Client: What are the target and the starting design, and how do they fit together?

Consultant: The target is a DUF982 domain-containing protein from Phyllobacteriaceae: MRERIVSAAIQYQGVTISLPLPARHAQVLHCAEQFLPEQALPTVCQGFLTSEGRFVNRVQARQIAFVAGQEPKTTGNERDLFSEDLW

The starting design is a 90-residue minibinder: MSKKEILKRIIETLLEKKIPAIIMIKPDSDDIIILLFFNLKGKSPYTISSATMVIFIYKDENGEIKYEIVEPNKEEAKEIAEELYKLLSQ

Computed backbone of the complex, before any changes:
């Protein structure tokens, strides 16, 4: 079975925080801010969890979703994956 | 200790000790699944068998917050598990 995009996530210093579907990055960030040091969440922390239990950035995620046949839309740009592209 | 405070202390410990981890939070549920991965190889974050250590936080029948720490058979995880166990036992 091919690796697939599972959920929106953020990663800070090796710790990945995610919420189950249908959560988007706004909800993940709001949740994570309650537990992480202030000013810990730059935009580059945002990405996705995969079915193989790893965190990937938006560029990697778009390629993974495409190869897995998840048929991502283009709501932002054609390079980065946004959660709105899949759910 | 509240669920939010328990989770915050766990995350602070993971960051301080530079332990890679995946944390799945269910904000509208009594269950929080915290998956710690020390020797990862392409496994789903929802699969207990893929983690070196798993912490389940849940609310029991009486509404009390409970936690369980499950240690896989990895010697390297013992010190971390003992430290987290102490934190969660307060």
């Amino acid at each position: 079975m091919r690796e697939r995009i599972v959920s929106a996530a953020i990663q800070y210093q090796g710790v990945t925080i995610s919420l189950p579907l249908p959560a988007r990055h706004a909800q993940v960030l709001h949740c994570a801010e309650q537990f992480l040091p202030e000013q810990a969440l730059p935009t580059v922390c945002q990405g996705f969890l995969t079915s193989e239990g790893r965190f990937v950035n938006r560029v990697q995620a778009r390629q993974i979703a495409f190869v897995a046949g998840q048929e991502p839309k283009t709501t932002g740009n054609e390079r980065d994956l946004f959660s709105e592209d899949l759910w | 200790m509240s669920k939010k405070e328990i989770l915050k202390r766990i995350i602070e410990t993971l960051l301080e000790k530079k332990i890679p981890a995946i944390i799945m939070i269910k904000p509208d549920s009594d269950d929080i699944i915290i998956l710690l991965f020390f020797n990862l190889k392409g496994k789903s974050p929802y699969t207990i068998s893929s983690a070196t250590m798993v912490i389940f936080i849940y609310k029991d029948e009486n509404g009390e917050i409970k936690y369980e720490i499950v240690e896989p058979n990895k010697e390297e995880a013992k010190e971390i598990a003992e430290e987290l166990y102490k934190l969660l036992s307060q």

Its first strand pairs with the target's backbone at Gly14, Thr16 and Ser18. Its first helix rests Lys4, Leu7 and Ile11 against target Phe35, with Lys4 also hydrogen-bonding to target Gln34. All structures and binding verdicts here are computed, not measured.

Client: Are Lys8→Asn, Met24→Leu and Ser44→Leu together expected to enhance or reduce affinity?

Consultant: Expected to reduce it sharply. Helix residue Lys8 originally grazes target Gln34 and Phe35, strand residue Met24 meets target Ser18, and loop residue Ser44 has no lasting contact. The variant has no reliable modelled placement, so the cause is unclear.

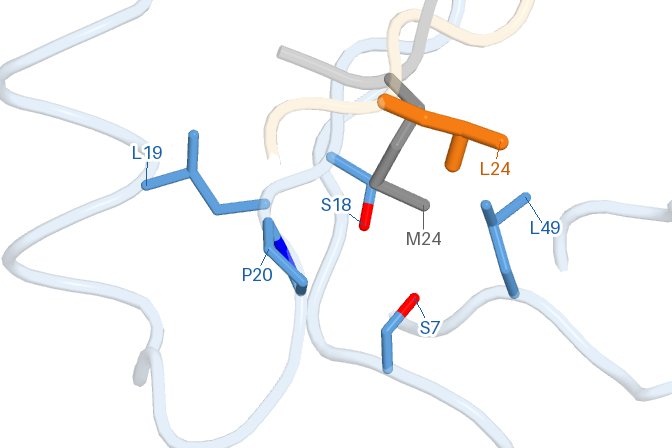
Met24→Leu overlaid on the earlier pose near target Ser18 and Leu19, with the old side chain gray, the new orange and the target blue. Each close-up shows one of several predicted models, with close polar atoms joined by dashes; the discussion ignores those that don't recur across predictions.

Client: Do Arg9→Lys, Ile22→Thr and Thr47→Gly make a weaker binder?

Consultant: Not weaker; predicted stronger, and this becomes the current lead. Strand residue Thr22 keeps target Thr16 and Leu49 but leaves Gly53, while helix position 9 stays clear. Binder Ser49 and Ser50 gain hydrogen bonds to target Ser51 and Glu52, perhaps because flexible Gly47 lets their loop settle.

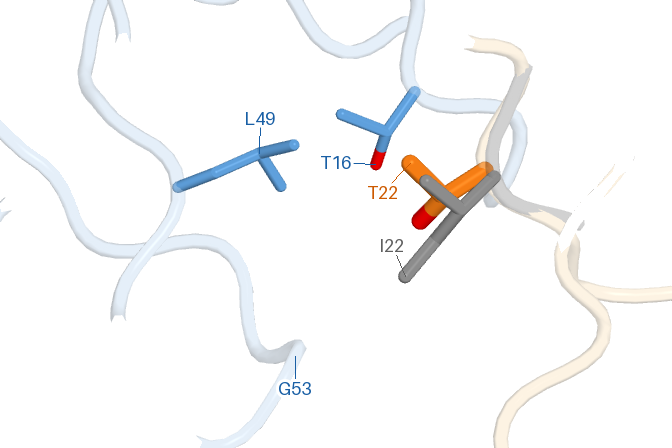
Ile22→Thr beside target Thr16, Leu49 and Gly53.

Client: Is Ile25→Val with Leu40→Lys neutral for binding?

Consultant: No, it's predicted to be detrimental. The shorter strand residue trades target Phe35 for Leu19, keeping its backbone bond to Ser18. Loop position 40 stays clear, but the new bonds from binder Ser49 and Ser50 disappear, which may explain the decline.

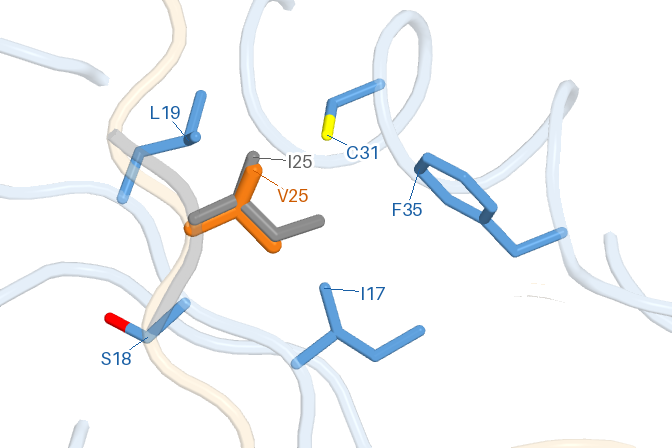
Ile25→Val near target Ser18, Leu19, Cys31 and Phe35.

Client: Which way should Ala21→Leu and Phe37→Ile move affinity?

Consultant: Downward, in the prediction. Loop residue Ile37 gains contact with target Gly53, but Leu21 keeps only the backbone bond to target Thr16, losing Gly14. Binder Ser50 also releases target Glu52. Leucine's bulk may disturb the strand pairing.

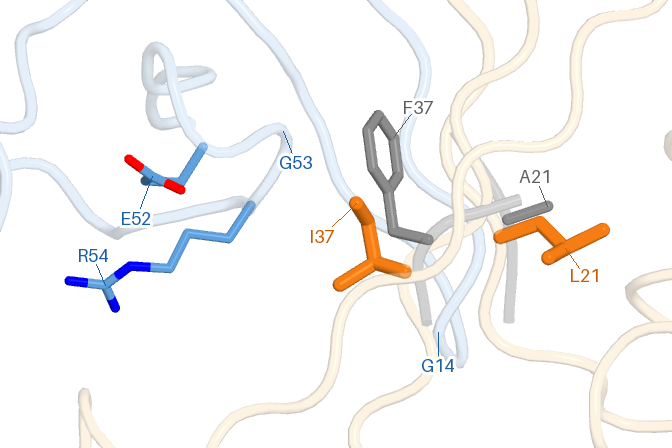
Ala21→Leu and Phe37→Ile with target Gly14, Glu52, Gly53 and Arg54.

Client: Might Ile25→Val with Pro45→Asn weaken binding?

Consultant: It's predicted to be much stronger, and becomes the current lead. Val25 exchanges its Ser18 bond and Cys31 and Phe35 contacts for target Leu19 and Pro20. Binder Ile23 gains target Ile17, and Met24 gains Leu49. Asn45 has no lasting contact, but since Val25 also appears in a losing variant, freeing the loop from proline may matter.

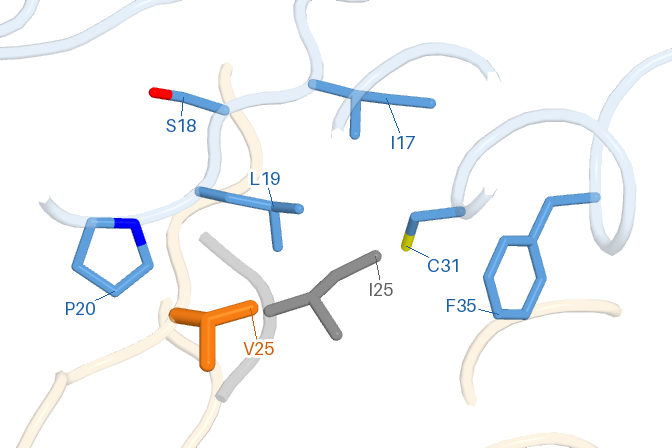
Ile25→Val near target Leu19, Pro20, Cys31 and Phe35.

Client: Are Ile33→Thr, Leu40→Lys and Leu87→Ile neutral together?

Consultant: No, they're computed to be detrimental. Lys40 now brushes target Glu52 and Gly53, while positions 33, in the second strand, and 87, in the second helix, stay clear. The recent Ile17 and Leu49 contacts from binder Ile23 and Met24 vanish, possibly through altered packing within the binder.

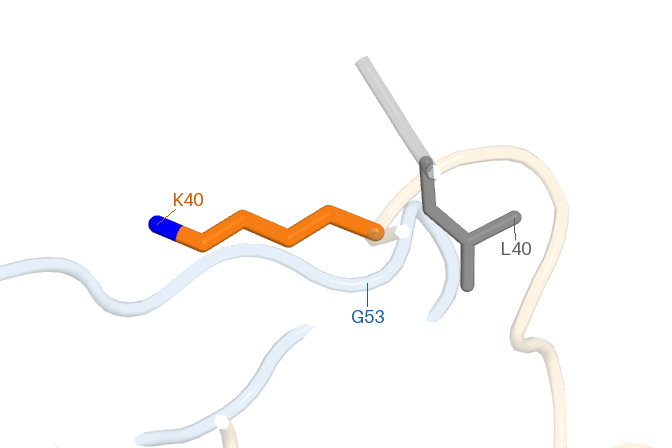
Leu40→Lys near target Gly53, with the old binder overlaid on the new pose.

Client: Should Pro20→Arg, Pro27→Gln and Tyr46→Arg enhance or reduce affinity?

Consultant: A large reduction is expected. Among these loop residues, Arg20 sits closer against target Gly14, but Gln27 loses target Pro20, and Arg46 loses tyrosine's light touch on target Gly53 and Arg54. Binder Ile48's backbone bond to target Glu52 also goes. The prolines may brace both ends of the pairing strand.

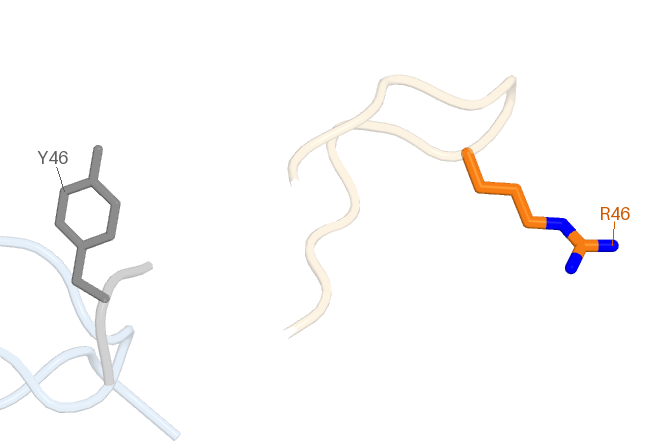
Tyr46→Arg, with the old binder overlaid on the new pose and no target residue close enough to draw.

Client: Would Leu7→Val, Leu40→Lys and Tyr85→Glu give a weaker binder?

Consultant: Not weaker, just about equivalent in the prediction, so the current lead stays. Val7 still meets target Phe35, suggesting that a smaller hydrophobic group suffices. Neither Lys40 nor second-helix Glu85 holds a target contact.

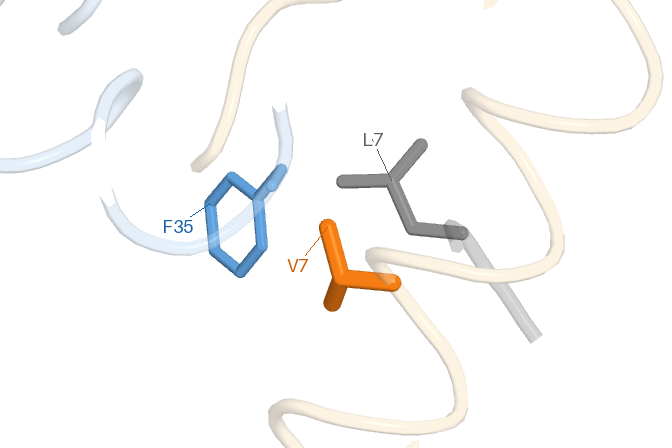
Leu7→Val against target Phe35.

Client: Is combining Met1→Ser, Ile11→Val and Ile48→Phe neutral?

Consultant: No, it's predicted to be very detrimental. Terminal position 1 stays clear and Val11 retains target Phe35, but binder Lys4 loses that ring and its Gln34 bond. Loop residue Phe48 loses isoleucine's hold on target Glu52 and only grazes Gly53. Both patches loosen, though no single edit can be blamed.

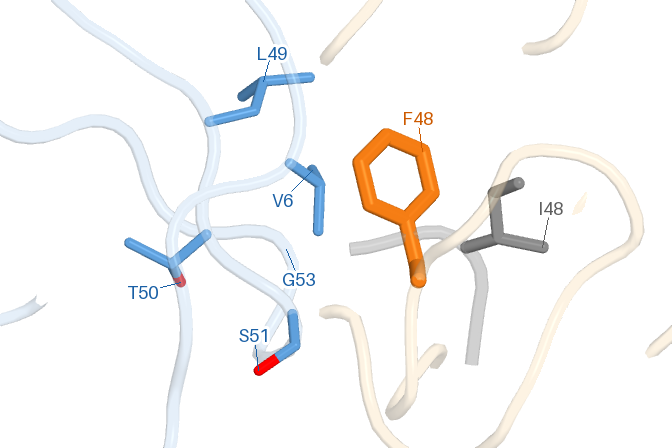
Ile48→Phe near target Leu49, Ser51 and Gly53, with the old binder overlaid on the new pose.

Client: What is expected of Ile11→Lys, Ala21→Pro and Ile23→Val, enhancement or reduction?

Consultant: A steep predicted reduction, with no dependable placement. In the current lead, Ile11 covers target Phe35, while Ala21 and Ile23 pair with the target strand. Lysine brings charge to a hydrophobic patch, and proline lacks the backbone hydrogen used in pairing; either could be responsible.

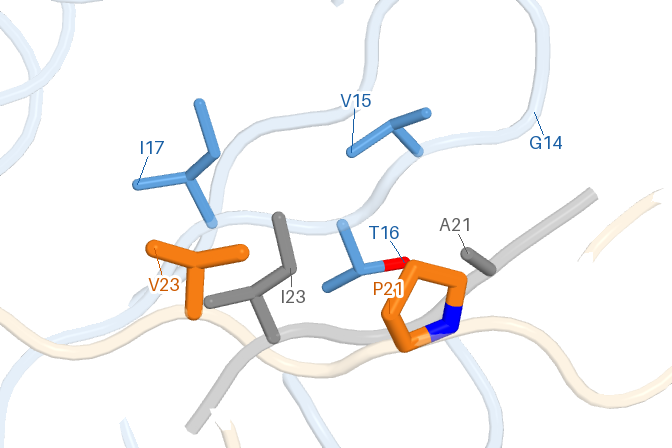
Ile23→Val and Ala21→Pro along target Gly14, Val15, Thr16 and Ile17.

Client: Could you tell me whether Lys4→Asn, Thr22→His and Tyr46→Gln weaken binding?

Consultant: Yes, it's predicted to be far weaker. Asn4 still bonds to target Gln34 but no longer lies against it, His22 retains target Thr16, and Gln46 loses target Gly53 and Arg54. Binder Ile48's bond to target Glu52 again disappears, hinting that Tyr46 supports the loop.

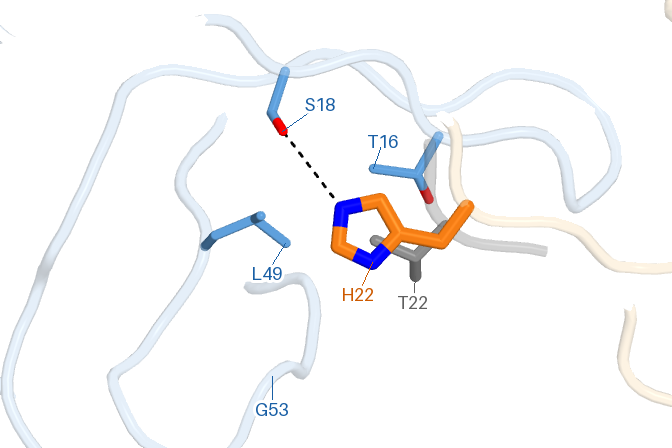
Thr22→His among target Thr16, Ser18, Leu49 and Gly53.

Client: Are Glu61→Lys and Glu82→Lys neutral?

Consultant: No, a large loss is predicted. Neither the loop position nor the second-helix position contacts the target, before or after. Binder Ile23, Met24 and Ile48 lose interactions, but the contacts don't reveal why reversing these charges should cause that.

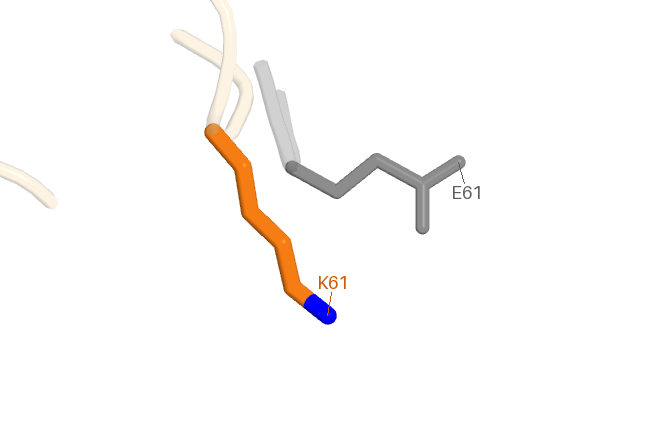
Glu61→Lys, with the old binder overlaid on the new pose and no target residue close enough to draw.

Client: Are Ser44→Ala, Ile48→Phe and Tyr85→Glu expected to raise or lower affinity?

Consultant: Expected to raise it, making this the current lead. Here Phe48 preserves the backbone bond to target Glu52 and lies against Glu52 and Gly53, while Ala44 and Glu85 stay clear. The contacts don't explain the gain, and phenylalanine's differing fortunes suggest it depends on the accompanying edits.

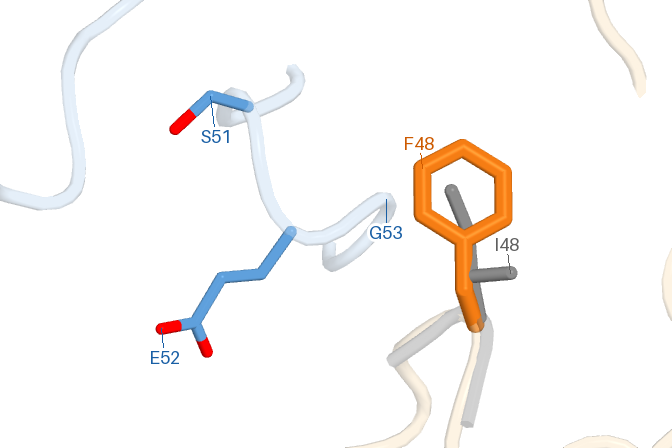
Ile48→Phe beside target Ser51, Glu52 and Gly53.

Client: Does Thr22→Ser with Gly47→Ala make a weaker binder?

Consultant: Yes, much weaker by prediction. Ser22 merely brushes target Thr16, where threonine sits firmly. Ala47 keeps a faint touch on target Glu52 but loses Gly53 and Arg54. Removing a methyl may loosen the strand, while adding one may restrict the loop.

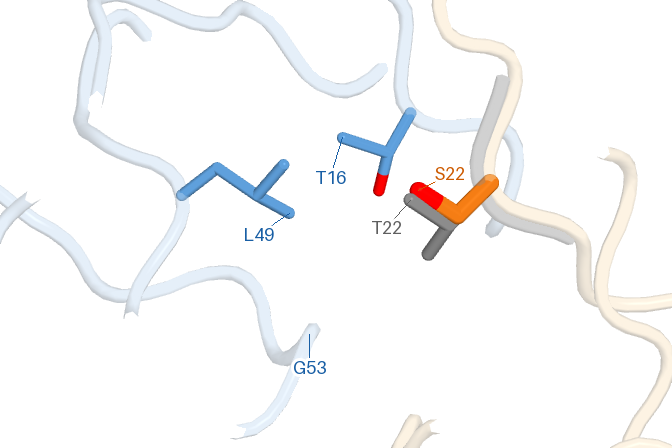
Thr22→Ser near target Thr16, Leu49 and Gly53.

Client: Is Lys43→Gln with Leu84→Ala neutral?

Consultant: No, it's computed to be strongly detrimental. Neither position has a lasting target contact, yet binder Ile23 loses target Ile17, and Met24 shifts from target Leu49 toward Ser18, Leu19 and Pro20. Shrinking Leu84 in the second helix could undermine the fold.

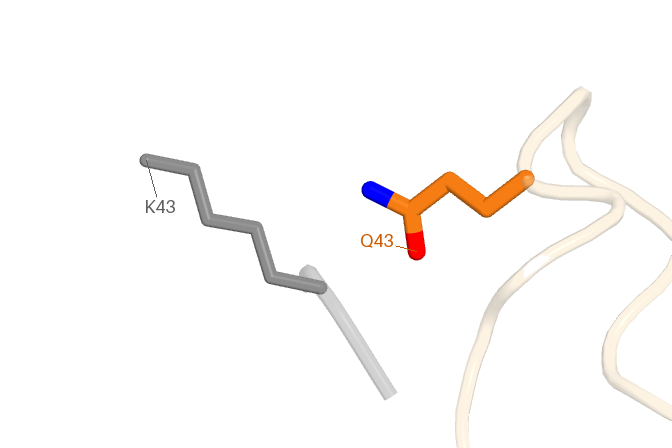
Lys43→Gln, with the old binder overlaid on the new pose and no target residue close enough to draw.

Client: Should Leu7→Val, Lys43→Gln and Val54→Ile enhance or reduce affinity?

Consultant: Expected to do neither, so the current lead stays. Val7 keeps target Phe35, loop residue Gln43 grazes target Ser51, and third-strand Ile54 stays clear. Gln43 being tolerated points toward Leu84→Ala in the previous loss, although similar contact shifts occur here.

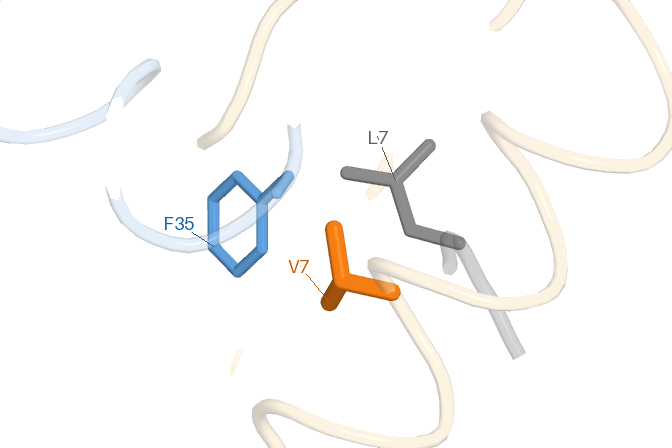
Leu7→Val beside target Phe35.

Client: Which design comes out best overall?

Consultant: The one carrying Arg9→Lys, Ile22→Thr, Ile25→Val, Ser44→Ala, Pro45→Asn, Thr47→Gly, Ile48→Phe and Tyr85→Glu. It is predicted to bind far better than the start, with a confidently modelled interface: MSKKEILKKIIETLLEKKIPATIMVKPDSDDIIILLFFNLKGKANYGFSSATMVIFIYKDENGEIKYEIVEPNKEEAKEIAEELEKLLSQ

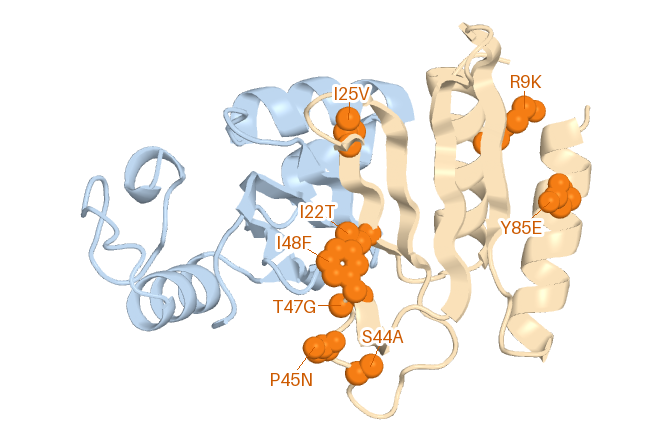
The final complex, with the target pale blue, the binder pale orange and side chains differing from the start as orange spheres.

Client: What does this target want from a binder?

Consultant: The predictions favor three anchors. One is a helix covering target Phe35, with leucine or valine at binder position 7, hydrophobic Ile11, and Lys4 reaching target Gln34. Another is a strand pairing with target Gly14, Thr16 and Ser18 through small Ala21 and hydrophobic Ile23, with Thr22 against target Thr16, Met24 against Leu49, and Val25 and Pro27 against Pro20. The third is a loop along target Glu52 to Arg54, with polar Asn45, aromatic Tyr46, flexible Gly47, and a hydrophobic residue at 48 whose backbone bonds to Glu52.

They disfavor variants with bulk or proline at binder position 21, charge at 11, serine or histidine at 22, a shrunken Leu84, or lysines replacing Glu61 and Glu82. Because these edits come in groups, each individual preference remains an inference.